Substitutions in an antibody Fv against an HxlR-type protein

The starting design was an antibody Fv that lay across a glycine-rich loop and its flanking helices in the target, a bacterial HTH HxlR-type domain-containing protein. All structures and binding changes described here were computed rather than measured. Numbering runs sequentially along each chain.

Target: MQPVKKQGDDSVRSGCPVSLGLDIFGDRWTLLIVRDLMFGGKRHFREMLASEEHISSNILADRLKLLLAQDIVSAAPDPAHAQKVIYRLTEKGVALYPVLMAISEWSYQYRPVEERYLAGHLAGGAADEAEAIADLRRTHLA

Starting design: VH: EVQLVESGGGLVQPGGSLRLSCAASEFTLDLYNMSWVRQAPGKGLEWVSVIQYRGFTGYADSVKGRFTISRDSSKNTLYLQMNSLRAEDTAVYYCARSSLFNSFGYWGQGTLVTVSS VL: DIQMTQPPSPLFASVGDRVTITCRASQSVGISLAWYQQKPGKAPKLLIYKASSLYSGVPSRFSGSGSETEFTLTISSLQPDDFATYYCQQGQFLPLTFGQGTKVEIK

Modelled complex:
Amino acid sequence: MQPVKKQGDDSVRSGCPVSLGLDIFGDRWTLLIVRDLMFGGKRHFREMLASEEHISSNILADRLKLLLAQDIVSAAPDPAHAQKVIYRLTEKGVALYPVLMAISEWSYQYRPVEERYLAGHLAGGAADEAEAIADLRRTHLA
Amino acid sequence: EVQLVESGGGLVQPGGSLRLSCAASEFTLDLYNMSWVRQAPGKGLEWVSVIQYRGFTGYADSVKGRFTISRDSSKNTLYLQMNSLRAEDTAVYYCARSSLFNSFGYWGQGTLVTVSS
Amino acid sequence: DIQMTQPPSPLFASVGDRVTITCRASQSVGISLAWYQQKPGKAPKLLIYKASSLYSGVPSRFSGSGSETEFTLTISSLQPDDFATYYCQQGQFLPLTFGQGTKVEIK
Repeated sequence: MQPVKKQGDDSVRSGCPVSLGLDIFGDRWTLLIVRDLMFGGKRHFREMLASEEHISSNILADRLKLLLAQDIVSAAPDPAHAQKVIYRLTEKGVALYPVLMAISEWSYQYRPVEERYLAGHLAGGAADEAEAIADLRRTHLA
Repeated sequence: EVQLVESGGGLVQPGGSLRLSCAASEFTLDLYNMSWVRQAPGKGLEWVSVIQYRGFTGYADSVKGRFTISRDSSKNTLYLQMNSLRAEDTAVYYCARSSLFNSFGYWGQGTLVTVSS
Repeated sequence: DIQMTQPPSPLFASVGDRVTITCRASQSVGISLAWYQQKPGKAPKLLIYKASSLYSGVPSRFSGSGSETEFTLTISSLQPDDFATYYCQQGQFLPLTFGQGTKVEIK
């Protein structure tokens, strides 16, 4: 079923692909939440609160609500902890892997990345993108 | 099949120099993070150096300023130039290709470097 | 630098035993932890990456668990081929660091 353009709808600033992406992850928190799920092995709200960037609980809750509404993240009850929720990436969320890598690559070139972070990323090189995505799919979409 | 073959090891006196080579086959070396990992006789594994696919290099403190990692795209070969060698540099040197989460999925057979007066 | 600490060698075991080897990091490494097997005269072989993910071709009797600072490699039923030295390695930050190794020997 193809999307239907809403008549008189101003909720989207423009149809520009860059603008459309920024409407979702153009803040300083949303892609860090995706990073924590993707690279950090985090699954629970409180684990994401422990990020080095010190996200507040109000911001985390608000950004997770957006990610759920956009079908980038899914949530399910934790069978091991009846009062906890497990967050996972959807297929749409896993598709953000190249976006995070492109941001990192730009930062390696133009930003003062600390030496200790220069071990690299999730993948062992540029050619490992497909394997990294396959690993994420096994982890999140099972 | 992915293969890594180290060469260039041998006996050298303290203060000497040696260049190790690692010939890669069945993959393009420049597209991966590549490391040297060493193991002194009867001892554990010690990471030595990395060259990231974008060209950035990193070194263990014990070798910084003395060792230089490099690569040659035309020969699909990784190098480790070792200068000012010390007895504690005696080890088998492995070439390794990074895999996910900076694990090492592919290793060469190693080449022995002995630094002895 | 992040120190990785394993139990002293050797660890004596018999075929069929459940064997566990722990690894402690001096600071958090998230889930960027790998386990290797090494036999004398051979290069290490990757067993587990990402703390708990089984590497391709590795028997299912091997498993990994843990996060942050405490990790465990488990061999559910030790086989004759499993007598070897096992290393943990953190991949979170440079310098990359290995544990000192734990040799599993026949009892």

Heavy-chain L31, N33 and F101 formed backbone hydrogen bonds along target L122 to A127, as light-chain L94 did with target R116. Heavy-chain R54 and K64 and light-chain K50 paired with target E105, E115 and D135, respectively. Each mutant was built on and compared with the reference, the best design up to that point.

With heavy-chain S99R+N102G, predicted binding held about steady. R99 gained a salt bridge to target E131, but G102 lost the hydrogen bond to target A119, and heavy-chain F101 released target L122. Gains and losses may have cancelled, and the reference stayed.

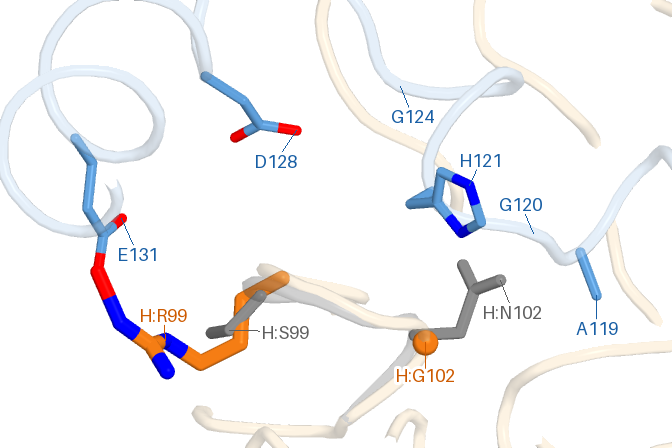
Heavy-chain S99R+N102G near target A119 and E131, with old side chains gray, new ones orange and target residues blue. Throughout, dashed lines are the polar contacts of just the one model drawn; the text counts only contacts that most of the models share.

Predicted binding after heavy-chain F56R+N102S improved. F56 had made no steady contact, whereas the long, positive arginine paired with target E105 and lay against Y108 and L118. S102 hydrogen-bonded to the backbone of target G120 in place of A119. Both substitutions entered the reference.

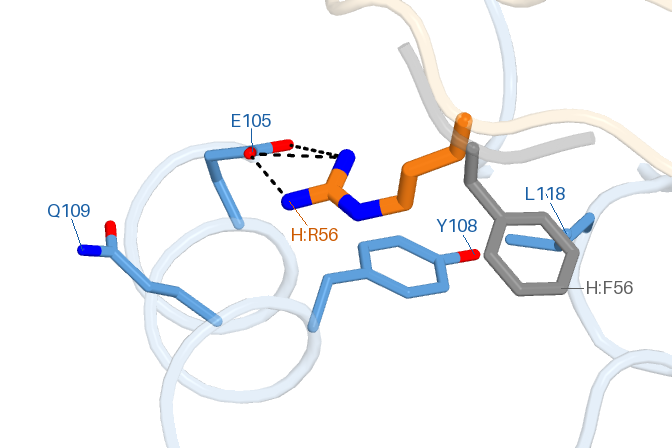
Heavy-chain F56R with target E105, Y108 and L118.

The modelled interaction of the heavy-chain Y53L+R54N mutant lost strength against the reference. Leucine touched only target G125, where the ring had covered G124 to A126, and the short, neutral asparagine gave up the salt bridge to target E105. Heavy-chain L31 also lost its backbone bonds.

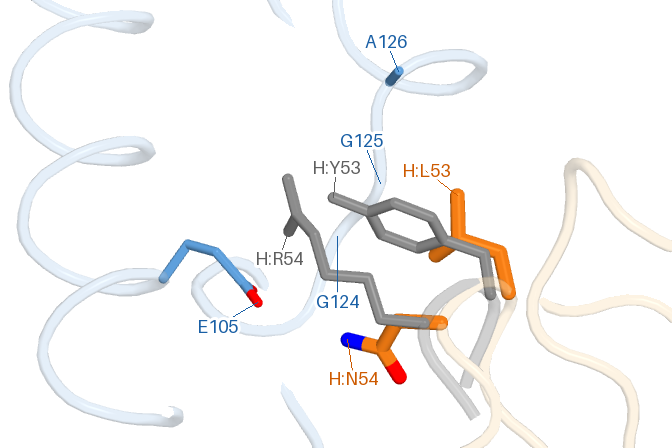
Heavy-chain Y53L+R54N with target E105 and G124 to A126.

The heavy-chain Y32I+S98K mutant was predicted to bind much like the reference. I32 kept contact with target A127 and added D128, with which K98 formed a salt bridge. That pair brought no clear benefit, perhaps because water competes for surface charges, and neither substitution was kept.

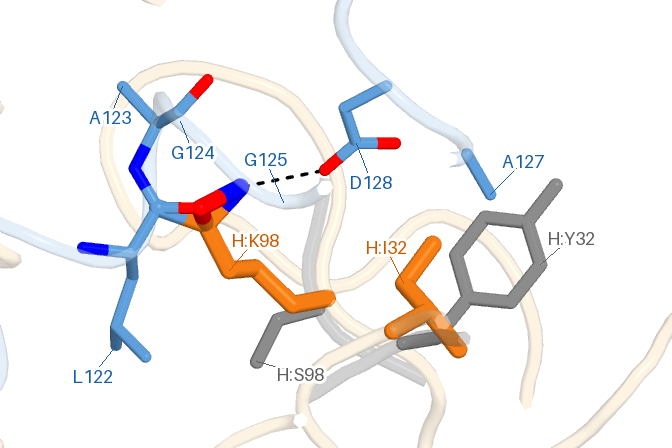
Heavy-chain Y32I+S98K with target G124, A127 and D128.

With heavy-chain L31F+S102G, predicted binding weakened. The bulkier F31 only grazed the target, losing the backbone bonds to A126 and A127. Glycine, lacking serine's hydroxyl, lost the bond to target G120. Either loss could have been responsible.

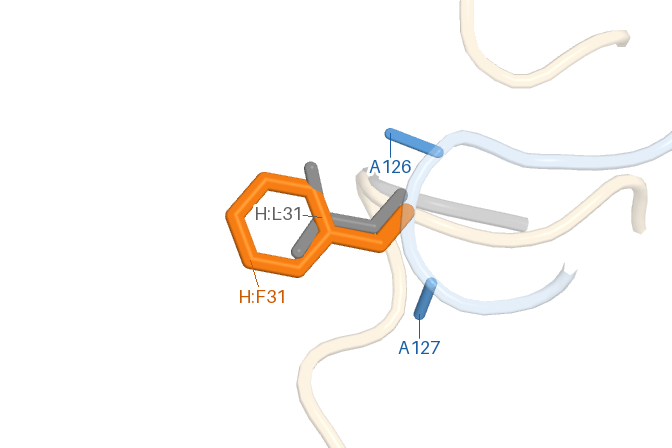
Heavy-chain L31F with target A126 and A127.

Predicted binding after heavy-chain G58D + light-chain L94F deteriorated sharply. G58 had sat close to target E115, while L94 had nestled against target E115, R116, L118 and A119. The mutant could not be placed reliably, so charge repulsion from aspartate and crowding by phenylalanine remained conjectures.

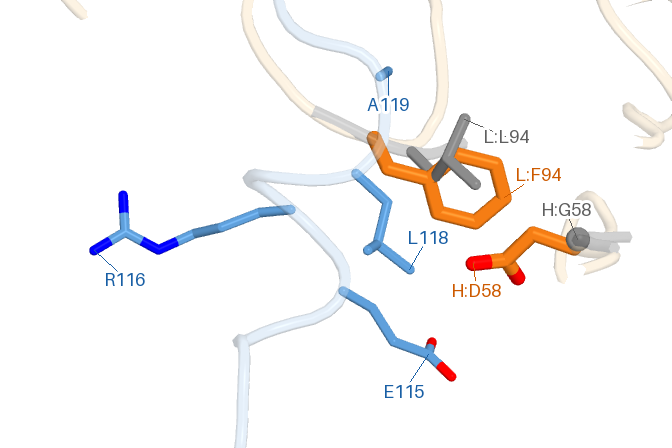
Heavy-chain G58D + light-chain L94F with target E115, R116, L118 and A119.

The modelled interaction of the light-chain Q92S+F93Q mutant was weaker than that of the reference. Position 92 hardly engaged the target with either residue. F93 had rested against target R116 and Y117, but glutamine kept only R116, suggesting that the aromatic surface was missed.

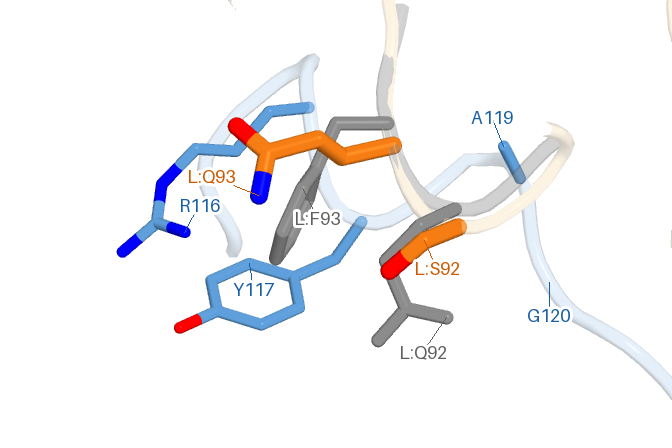
Light-chain Q92S+F93Q with target R116, Y117, A119 and G120.

The heavy-chain L31I + light-chain Y49S mutant was predicted to be a far weaker binder. I31 preserved the backbone bonds to target A126 and A127. The short S49 lost tyrosine's hydrogen bond to target D135, and heavy-chain L100 also left that residue. This pointed toward position 49, without isolating it.

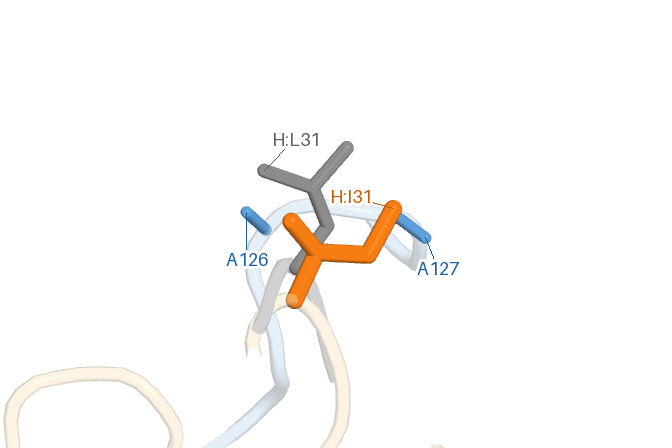
Heavy-chain L31I with target A126 and A127.

With light-chain S32Y+Q92K, predicted binding improved. S32 had made no steady contact, but tyrosine reached target F39 and G120, lying against both and hydrogen-bonding to their backbones. K92 bonded to target G120 through its own backbone, with no salt bridge, and heavy-chain Q52 gained a bond to target H121. Both substitutions were carried forward.

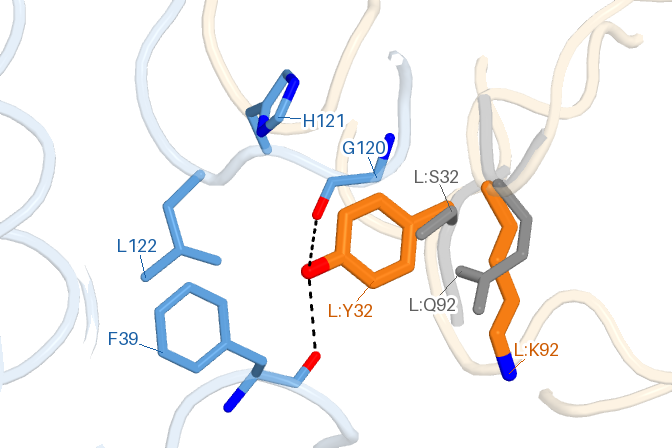
Light-chain S32Y+Q92K with target F39, G120 and H121.

Predicted binding after heavy-chain R56N + light-chain Y49M fell steeply. N56 still touched target L118 but lost Y108 and the E105 salt bridge, consistent with a need for arginine's length and charge. Y49 had by now only brushed target D135, and M49 made no steady contact. Still, both mutants lacking this tyrosine fared badly, so it may have had a supporting role.

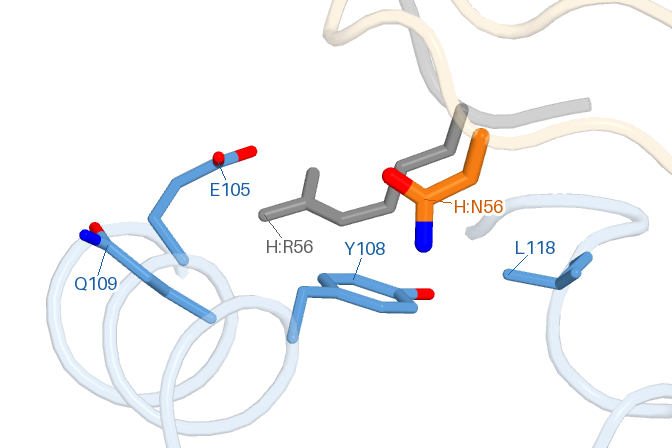
Heavy-chain R56N with target E105, Y108 and L118.

The modelled interaction of the heavy-chain R54Y + light-chain F93Y mutant lost much of the reference's strength. Y93 retained phenylalanine's contacts with target R116 and Y117. Y54, however, lay against target Y108 instead of pairing with E105, and heavy-chain R56 lost its bridge too. The loss of both charge pairs was the likelier cause.

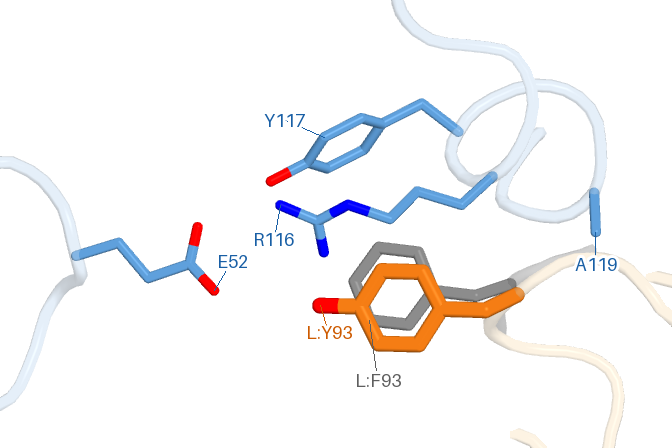
Light-chain F93Y with target R116, Y117 and A119.

The heavy-chain F101Y + light-chain G30E mutant was predicted to be a stronger binder. Y101 kept the backbone bonds to target H121 and L122 and the packing against L122, while its hydroxyl reached target D135. E30 formed a salt bridge with target K42 and touched G40, where glycine had made no steady contact. Both substitutions joined the reference.

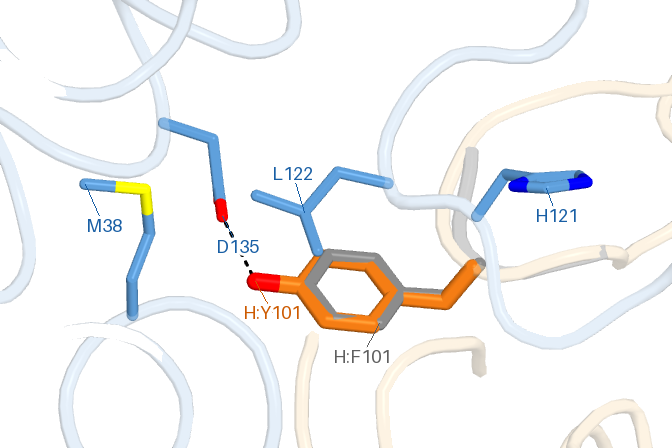
Heavy-chain F101Y with target H121, L122 and D135.

With heavy-chain Y101S + light-chain F93G, predicted binding weakened greatly. S101 merely touched target H121, losing the backbone bonds and the contacts with L122 and D135. G93 had no side chain to cover target R116 and Y117. Backbone bonds from heavy-chain L31 and N33 also vanished, suggesting that removing the rings had unsettled the wider interface.

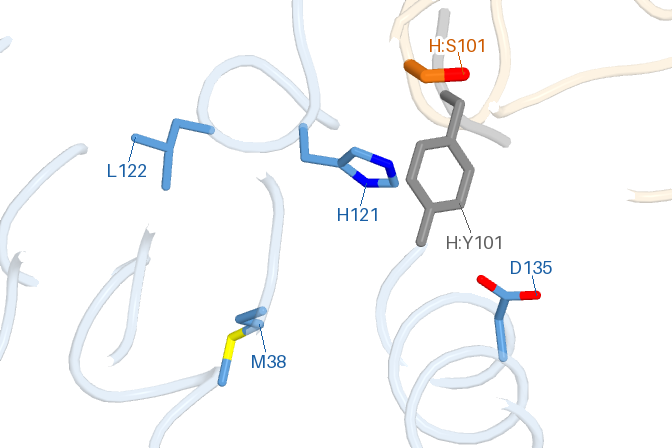
Heavy-chain Y101S with target H121, L122 and D135.

Predicted binding after heavy-chain L31M+Y101E deteriorated markedly. M31 touched target A127 but lost the backbone bonds. E101 hydrogen-bonded to target H121, yet gave up its backbone pairing and L122 contact and brought a negative charge near target D135, probably causing repulsion.

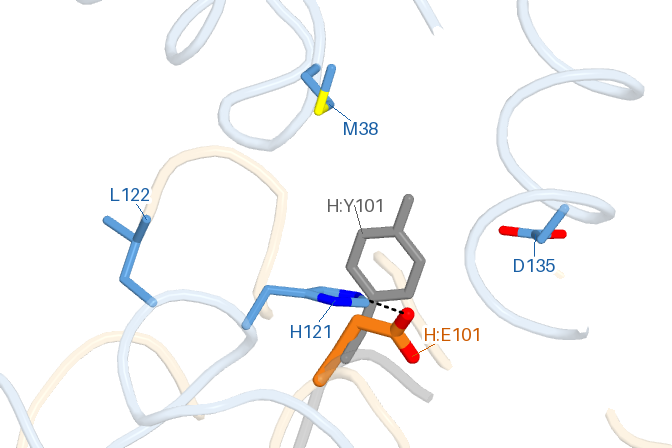
Heavy-chain Y101E with target H121, L122 and D135.

The best design overall combined heavy-chain F56R+F101Y+N102S with light-chain G30E+S32Y+Q92K. Its interface was modelled with confidence, and it was predicted to bind far better than the start.

Final design: VH: EVQLVESGGGLVQPGGSLRLSCAASEFTLDLYNMSWVRQAPGKGLEWVSVIQYRGRTGYADSVKGRFTISRDSSKNTLYLQMNSLRAEDTAVYYCARSSLYSSFGYWGQGTLVTVSS VL: DIQMTQPPSPLFASVGDRVTITCRASQSVEIYLAWYQQKPGKAPKLLIYKASSLYSGVPSRFSGSGSETEFTLTISSLQPDDFATYYCQQGKFLPLTFGQGTKVEIK

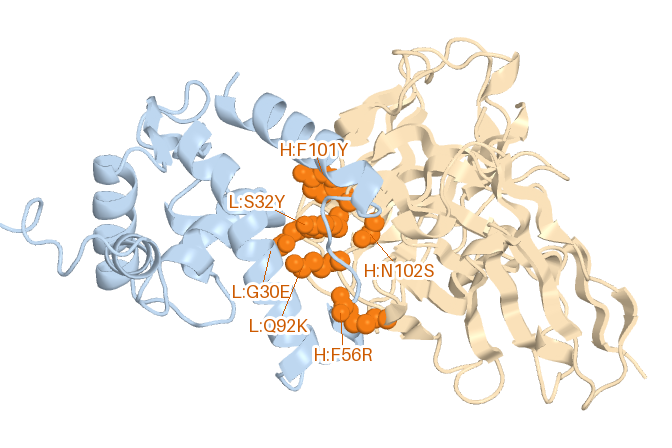
The final complex, with the target pale blue, the binder pale orange and side chains differing from the start as orange spheres.

Because substitutions came in pairs, individual contributions remained inferences. The predictions favored a binder that hydrogen-bonded to the target backbone from R116 to A127, with leucine at heavy-chain 31 and light-chain 94 and serine at heavy-chain 102. They favored aromatic rings along this stretch: tyrosine at heavy-chain 53 and 101 and light-chain 32, and phenylalanine at light-chain 93. Around it, they favored arginines at heavy-chain 54 and 56 for target E105 and glutamate at light-chain 30 for target K42. Lysines at heavy-chain 64 and light-chain 50 and 92 completed the preferred design.

Extra salt bridges to target D128 or E131 brought no clear predicted gain. The changes to avoid were shrinking the contacting rings, removing either arginine, replacing heavy-chain L31 or light-chain Y49 or L94, and placing acidic side chains beside target E115 or D135.